The binder covered a mixed acidic and aromatic surface on Toxin PIN from Bacteroidales. Formed mostly by helices and their adjoining loops, this surface offered carboxylates for salt bridges, rings for packing, and exposed backbone for hydrogen bonds.

Target sequence: MRYLIDTNILLFYASDDFDSLTSDVLQILDDYENRIYVSSESVKEAIHLFQNNRIKTKKWKSARDIFSFIENDWGITIDYIQKEHLYTFAGLETVSGHNDPADRLIIAQAITEKMPLISSDHKFELYREYHLDFIYNKR

Starting minibinder, 73 residues: GFKEDFEEFLEWFQERFKNLWRRFVEIIERGEPSEEDAEFLEDFYENYFLRLFEVFLEKVAEKEKKEKKEKKQ

Computed backbone of the complex, before any changes:
């Protein structure tokens, strides 16, 4: 089965912080029958955080190293934002509250592709009425 | 059987974590791990191999239970 992870889940891999993942989420991520995806929006955010010294890791020597780590060290596929994701995103503008545009676009991507989205952000619960299949990593 | 299932799991593990697997093999073949190599090996075992192998064993156990139920029908 295909699963989409958000930026915070990706960053747990970057910091070897597997203790911040619940057992249920780990079982999904570690199951060889599943395919794990990360949004290109999350990759962009991770690059930005690294460039601003907000990620403390000895693994990355440059921001560009993240691509090989994602795909070849962690076996996660980068899912690039496409036109159809943006079309769904435009329909989410009616959701109340202040949500990060990057988060809303990742949510739109998951909805468009009918892919469960794994996140630690409880606010993603608000998007179930828009048919988000949300898997909450309750820290 | 179990052997074929494990060989499939191991092939998948090597492909999914190919950079980690390559470094593991290089350390084993060289035979004299540095302090940095030892830290990598501990992390590789605890955070990748052990955890995923446990998932594999759980799936094998579920498969065996399903097969026993089907034979009783």
């Amino acid at each position: 089965m295909r699963y989409l992870i958000d930026t915070n889940i990706l960053l747990f891999y970057a910091s070897d912080d597997f203790d911040s993942l619940t057992s249920d989420v780990l079982q999904i991520l570690d199951d060889y029958e599943n395919r794990i995806y990360v949004s290109s929006e999350s990759v962009k955010e991770a690059i930005h955080l690294f460039q601003n010294n907000r990620i403390k890791t000895k693994k990355w020597k440059s921001a560009r190293d993240i691509f090989s780590f994602i795909e070849n060290d962690w076996g996660i596929t980068i899912d690039y934002i496409q036109k159809e994701h943006l079309y769904t995103f435009a329909g989410l503008e009616t959701v109340s509250g202040h949500n990060d545009p990057a988060d809303r676009l990742i949510i739109a991507q998951a909805i468009t592709e009918k892919m469960p989205l794994i996140s630690s952000d409880h606010k993603f619960e608000l998007y179930r009425e828009y048919h988000l299949d949300f898997i909450y990593n309750k820290r | 059987g179990f052997k074929e299932d494990f060989e499939e799991f191991l092939e998948w593990f090597q492909e999914r974590f190919k950079n980690l697997w390559r470094r593991f093999v290089e350390i084993i073949e060289r035979g004299e791990p540095s302090e940095e190599d030892a830290e990598f090996l501990e992390d590789f075992y605890e955070n990748y191999f052990l955890r995923l192998f446990e998932v594999f064993l759980e799936k094998v156990a579920e498969k065996e239970k399903k097969e026993k139920k089907e034979k009783k029908q």

All structures and effects described here were computed, not measured.

In the starting model, the binder's first helix rested Phe9 and Trp12 against target Tyr32. The binder segment from Arg16 to Leu20 ran alongside target residues Asn72 to Gly75, while its third helix stretched from target Phe18 to the acidic patch of Asp30, Asp31 and Glu33. Each round mutated the best design so far, called the incumbent, and was judged against it.

In round 1, a first look at E58Q suggested no change in predicted binding. Binder Glu58, on the third helix, only grazed target Gln27, and the glutamine found no lasting partner. Neighbouring Lys59 stopped packing against target Asp31, at no evident cost. The starting design remained the incumbent.

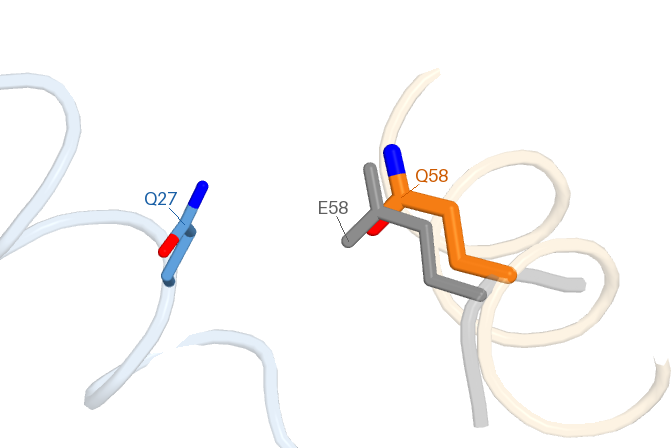
E58Q beside target Gln27, with the old side chain in gray, the new one in orange and the target in blue. Dashes in these pictures mark polar contacts in a single prediction; the text goes by what most predictions agree on, which may be fewer bonds.

The E58D+K59Y variant of round 2 was predicted to bind the target worse. Binder Lys59 had lain against target Asp31, Tyr32 and Glu33, forming salt bridges with the acids. Tyrosine cannot supply that positive charge, which may explain the decline. However, the variant could not be placed reliably, and the shorter acid at position 58 may have contributed. It was discarded.

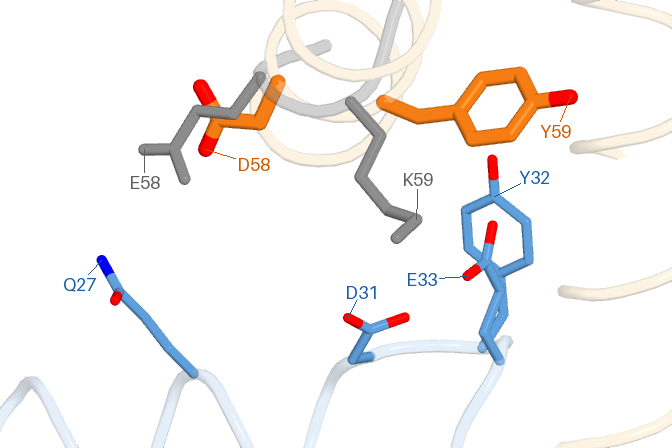
E58D+K59Y laid onto the earlier pose, near target Gln27, Asp31, Tyr32 and Glu33.

In round 3, D43S raised the computed affinity for the target. Binder Asp43, on the third helix, had sat close to target Asp16, where the like charges would repel. The small, neutral serine made only glancing contact with that residue, so the gain probably came from relieving repulsion. A mutation can help without adding a bond, and this one was carried forward.

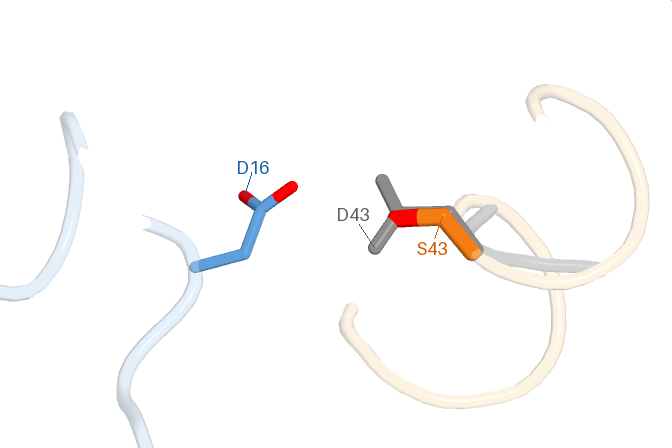
D43S beside target Asp16.

Round 4 introduced L20A+K59H, which made the binder's predicted binding far worse. Binder Leu20, on the second helix, had packed against target Asp73, and alanine has much less reach. Histidine, being mostly uncharged at neutral pH, would be a poor substitute in the salt bridges of binder Lys59. No dependable pose emerged, and either loss could have been responsible. Neither mutation was kept.

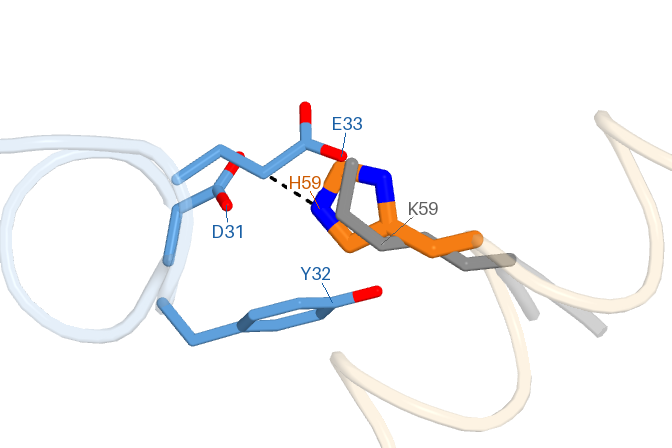
K59H with target Asp31, Tyr32 and Glu33.

In round 5, F9L+R51K appeared to hurt predicted binding severely. Binder Phe9 had touched target Tyr32, while Arg51 had lain across target Phe18, Leu26 and Asp30 and formed a salt bridge with the aspartate. Both mutations looked conservative, yet each replaced a flat group with one of a different shape. The variant's placement was too uncertain to show what had been lost, and the incumbent stood.

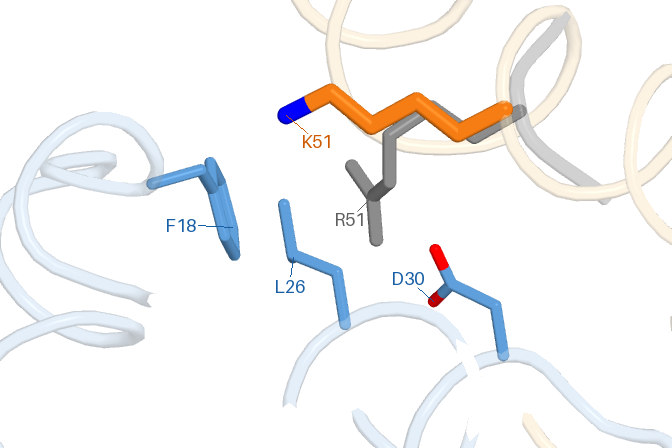
R51K with target Phe18, Leu26 and Asp30.

The R16F variant of round 6 was modelled as binding far worse. From the first helix, binder Arg16 had formed hydrogen bonds to the backbone of target Leu29 and Trp74, besides packing and pairing main chains with Gly75. A phenyl ring cannot donate such side-chain bonds, so the site probably suited a long polar residue, although no trustworthy pose was available to confirm this. The mutation was rejected.

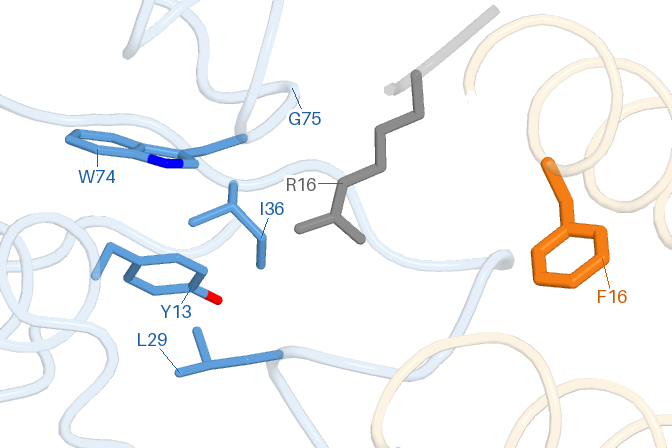
R16F laid onto the earlier pose, among target Tyr13, Leu29, Ile36, Trp74 and Gly75.

In round 7, L52K+V55S greatly raised the computed affinity. Binder Leu52 and Val55, both on the third helix, had presented hydrocarbon to target Asp30. Lys52 kept that packing and added a salt bridge, whereas Ser55 merely brushed target Asp30, Asp31 and Tyr32.

The first helix also changed its contacts. Binder Trp12 gained a hydrogen bond to the backbone of target Tyr32, and Arg16 gave up its bonds to target Leu29, Trp74 and Gly75 to lie against Arg35, despite their like charges. The new salt bridge was a plausible contributor, but its effect could not be separated from the serine or these shifts. Both mutations joined D43S in the incumbent.

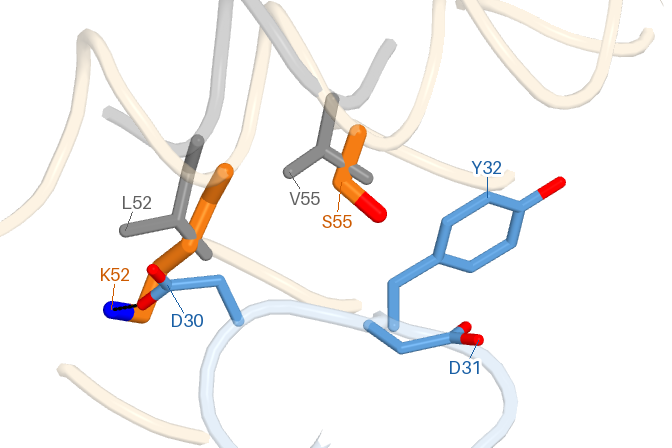
L52K+V55S with target Asp30, Asp31 and Tyr32.

Round 8 applied E58Q to this new background, and the binder was predicted to bind no differently. Neither glutamate nor glutamine held a persistent contact with the target, so removing the charge presumably had little to act on. The incumbent was unchanged.

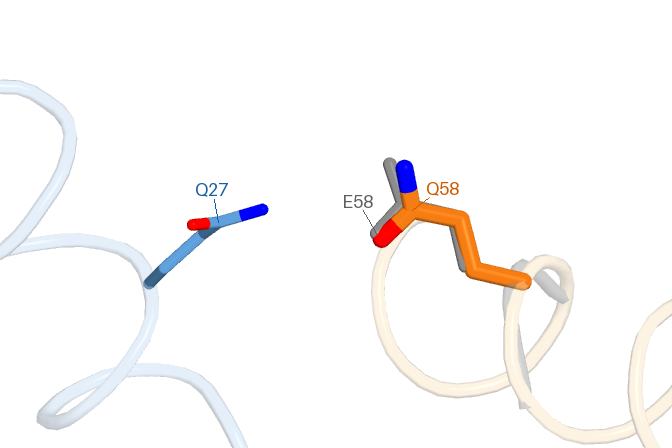
E58Q with target Gln27.

In round 9, W12L seemed neutral for predicted binding. Leucine preserved the packing against target Tyr32 but could not make the tryptophan's hydrogen bond. Meanwhile, binder Arg16 gained bonds to the backbone of target Tyr32 and Asn34. Hydrophobic contact may have sufficed at position 12, or the arginine may have compensated. Trp12 was retained.

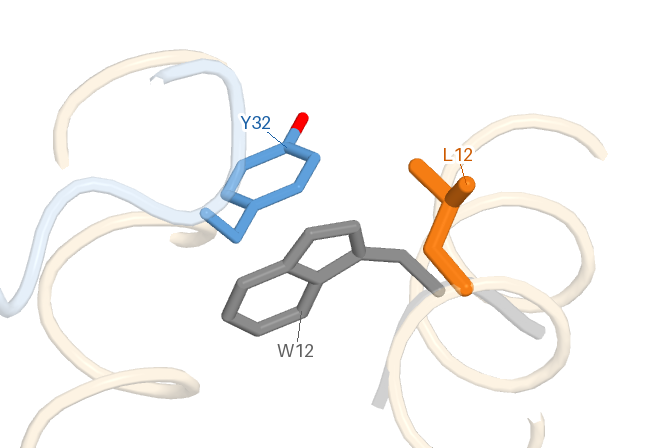
W12L beside target Tyr32.

The F17M variant of round 10 was expected to bind the target far worse. Binder Phe17, in the loop between the first two helices, had nestled against target Asp73, Trp74 and Gly75. Methionine is also hydrophobic, but it is flexible and lacks a broad aromatic face. The ring may have both fitted the target and braced the loop, though the variant gave no reliable pose to inspect. Phe17 stayed.

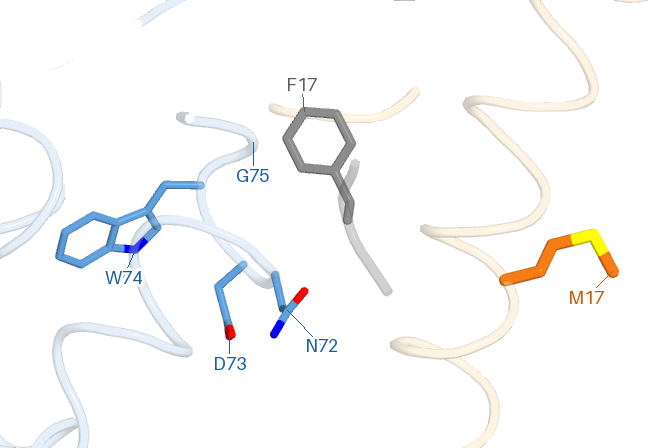
F17M laid onto the earlier pose, near target Asn72, Asp73, Trp74 and Gly75.

In round 11, N19H+Y48N sharply lowered the computed affinity. Binder Asn19, on the second helix, had hydrogen-bonded to target Ser68 and Asp73 and paired its backbone with that of Asn72. Histidine still touched Asn72 but kept only the bond to Asp73. On the third helix, binder Tyr48 had packed against target Phe18 and Trp74, whereas the smaller asparagine left those rings and scarcely reached Asp73. Polar bonds and aromatic packing were thus lost together, so neither could be blamed alone. The pair was dropped.

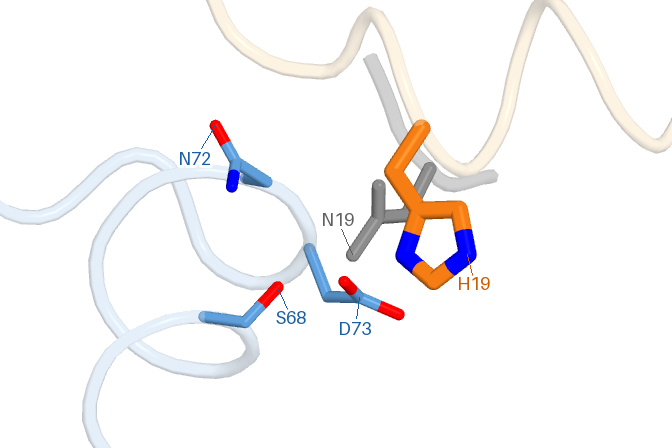
N19H with target Ser68, Asn72 and Asp73.

Round 12 brought K18Y, which left the binder's predicted binding about the same. Binder Lys18, at the start of the second helix, had formed a main-chain hydrogen bond with target Asn72, and tyrosine did likewise. That bond did not involve the side chain, which probably explained the tolerance. The incumbent kept its lysine.

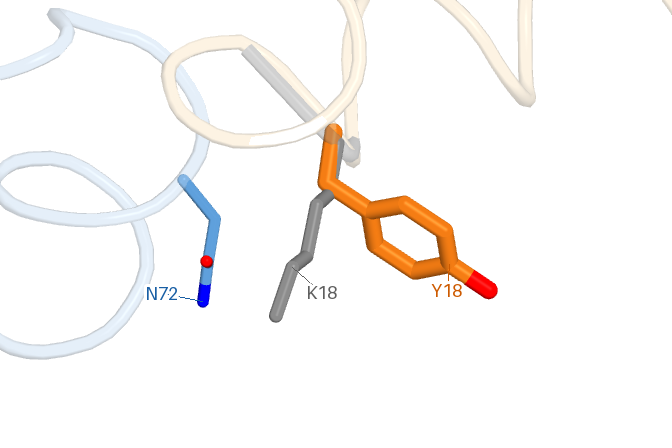
K18Y beside target Asn72.

In round 13, K18M+R51L appeared to do great harm to predicted binding. Leucine could not maintain the salt bridge from binder Arg51 to target Asp30, while methionine could in principle keep the backbone bond to target Asn72. The earlier tolerance at position 18 cast suspicion on R51L, but that mutation was not isolated and the pose was unresolved. Both were discarded.

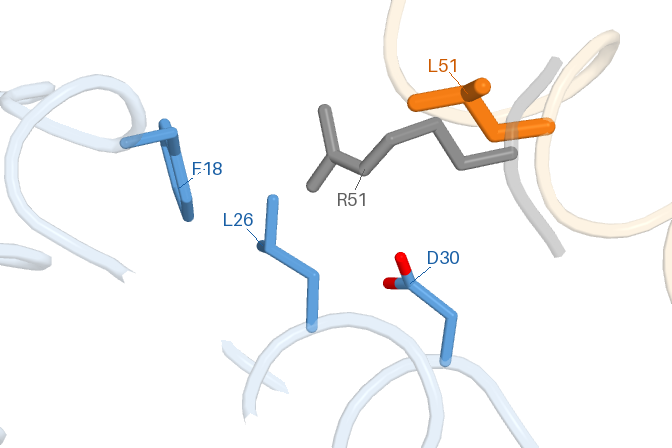
R51L laid onto the earlier pose, near target Phe18, Leu26 and Asp30.

The N19D+R51Y variant of round 14 was predicted to bind far worse. Aspartate removed the hydrogen-bond donor from the side chain of binder Asn19 and would have put a negative charge near target Asp73. Tyrosine removed a positive charge facing target Asp30. Either could have been unfavorable on this acidic surface, but without a credible pose this remained an inference. The incumbent held.

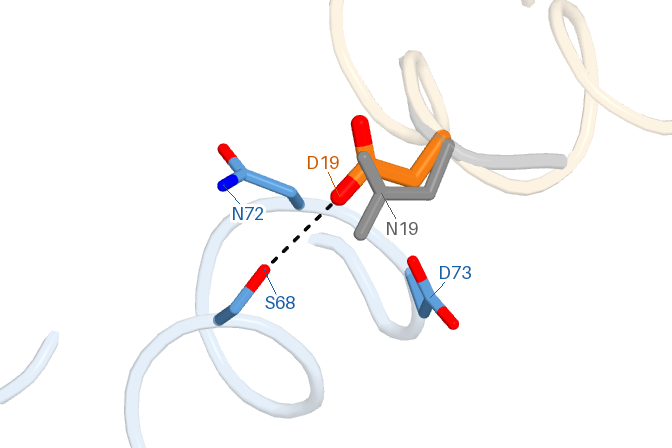
N19D with target Ser68, Asn72 and Asp73.

In round 15, K52P+S55V+E58Q raised the computed affinity. Binder Pro52 packed against target Asp30 without the lysine's salt bridge, the restored Val55 touched target Asp30 and Asp31, and Gln58 hydrogen-bonded to target Gln27. Elsewhere, binder Arg16 left target Arg35 and bonded to Tyr13 and the backbone of Leu29. Binder Glu8 came against target Tyr32, while Trp12 lost its hydrogen bond there.

Proline often bends a helix and might have adjusted the fit, but the contacts did not establish this. E58Q had been neutral on its own, so any benefit from it probably depended on its companions. All three mutations were carried forward.

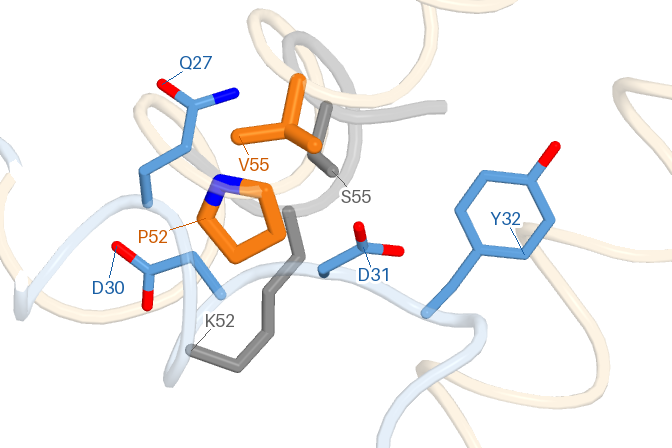
K52P+S55V with target Gln27, Asp30, Asp31 and Tyr32.

Round 16 introduced F9Y+R51I+Q58K, with which the binder was modelled as binding about as well as before. Binder Tyr9 still packed against target Tyr32, and Lys58 kept the hydrogen bond to target Gln27. Ile51 retained contact with target Leu26 and Asp30 but lost Phe18 and the salt bridge. Binder Trp12 and Arg16 gained packing against target Asp30 and Trp74, respectively, and Val55 shifted from target Asp30 to Gln27. Arginine at position 51 was therefore dispensable in this setting, perhaps because other contacts compensated. The variant was not adopted.

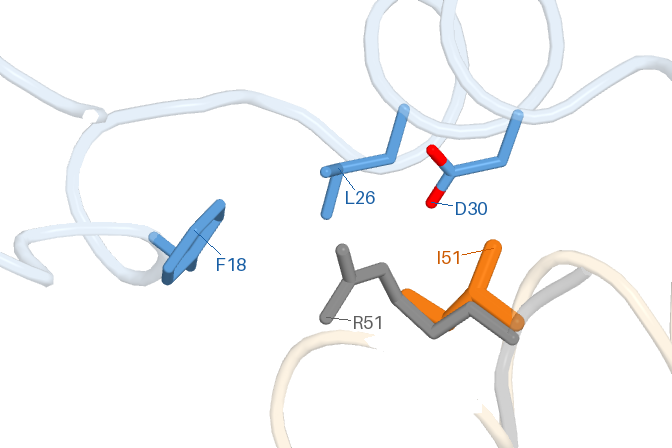
R51I with target Phe18, Leu26 and Asp30.

The best design was that of round 15, which differed from the start by D43S+L52P+E58Q. Its predicted binding was far better than that of the starting design, and its interface was modelled with confidence.

Final sequence: GFKEDFEEFLEWFQERFKNLWRRFVEIIERGEPSEEDAEFLESFYENYFLRPFEVFLQKVAEKEKKEKKEKKQ

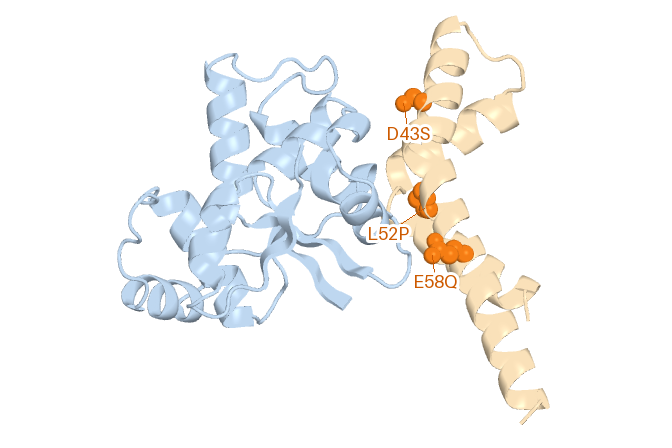
The final complex, with the target in pale blue, the binder in pale orange and the side chains that differ from the start as orange spheres.

Taken together, the predictions favored a binder anchored along target Asn72 to Gly75. The clearest preferences, each tested by a single mutation, were for a long hydrogen-bond donor at binder position 16 and an aromatic ring at 17. Paired mutations suggested, less directly, keeping a neutral amide at 19, leucine at 20, an aromatic residue at 48 against target Phe18 and Trp74, and a positive charge at 59 near target Asp31 and Glu33.

Around target Asp30, the favored combination was binder Arg51, Pro52 and Val55, with Gln58 reaching target Gln27. Most variants that replaced Arg51 fared far worse, although all carried other mutations and one with isoleucine was tolerated. There was more freedom at binder positions 12, 18 and 58. The predictions argued against an acid at position 43 beside target Asp16, and possibly at 19 beside target Asp73, and against trading the side chains at 16 and 17 for ones that offered only hydrophobic bulk.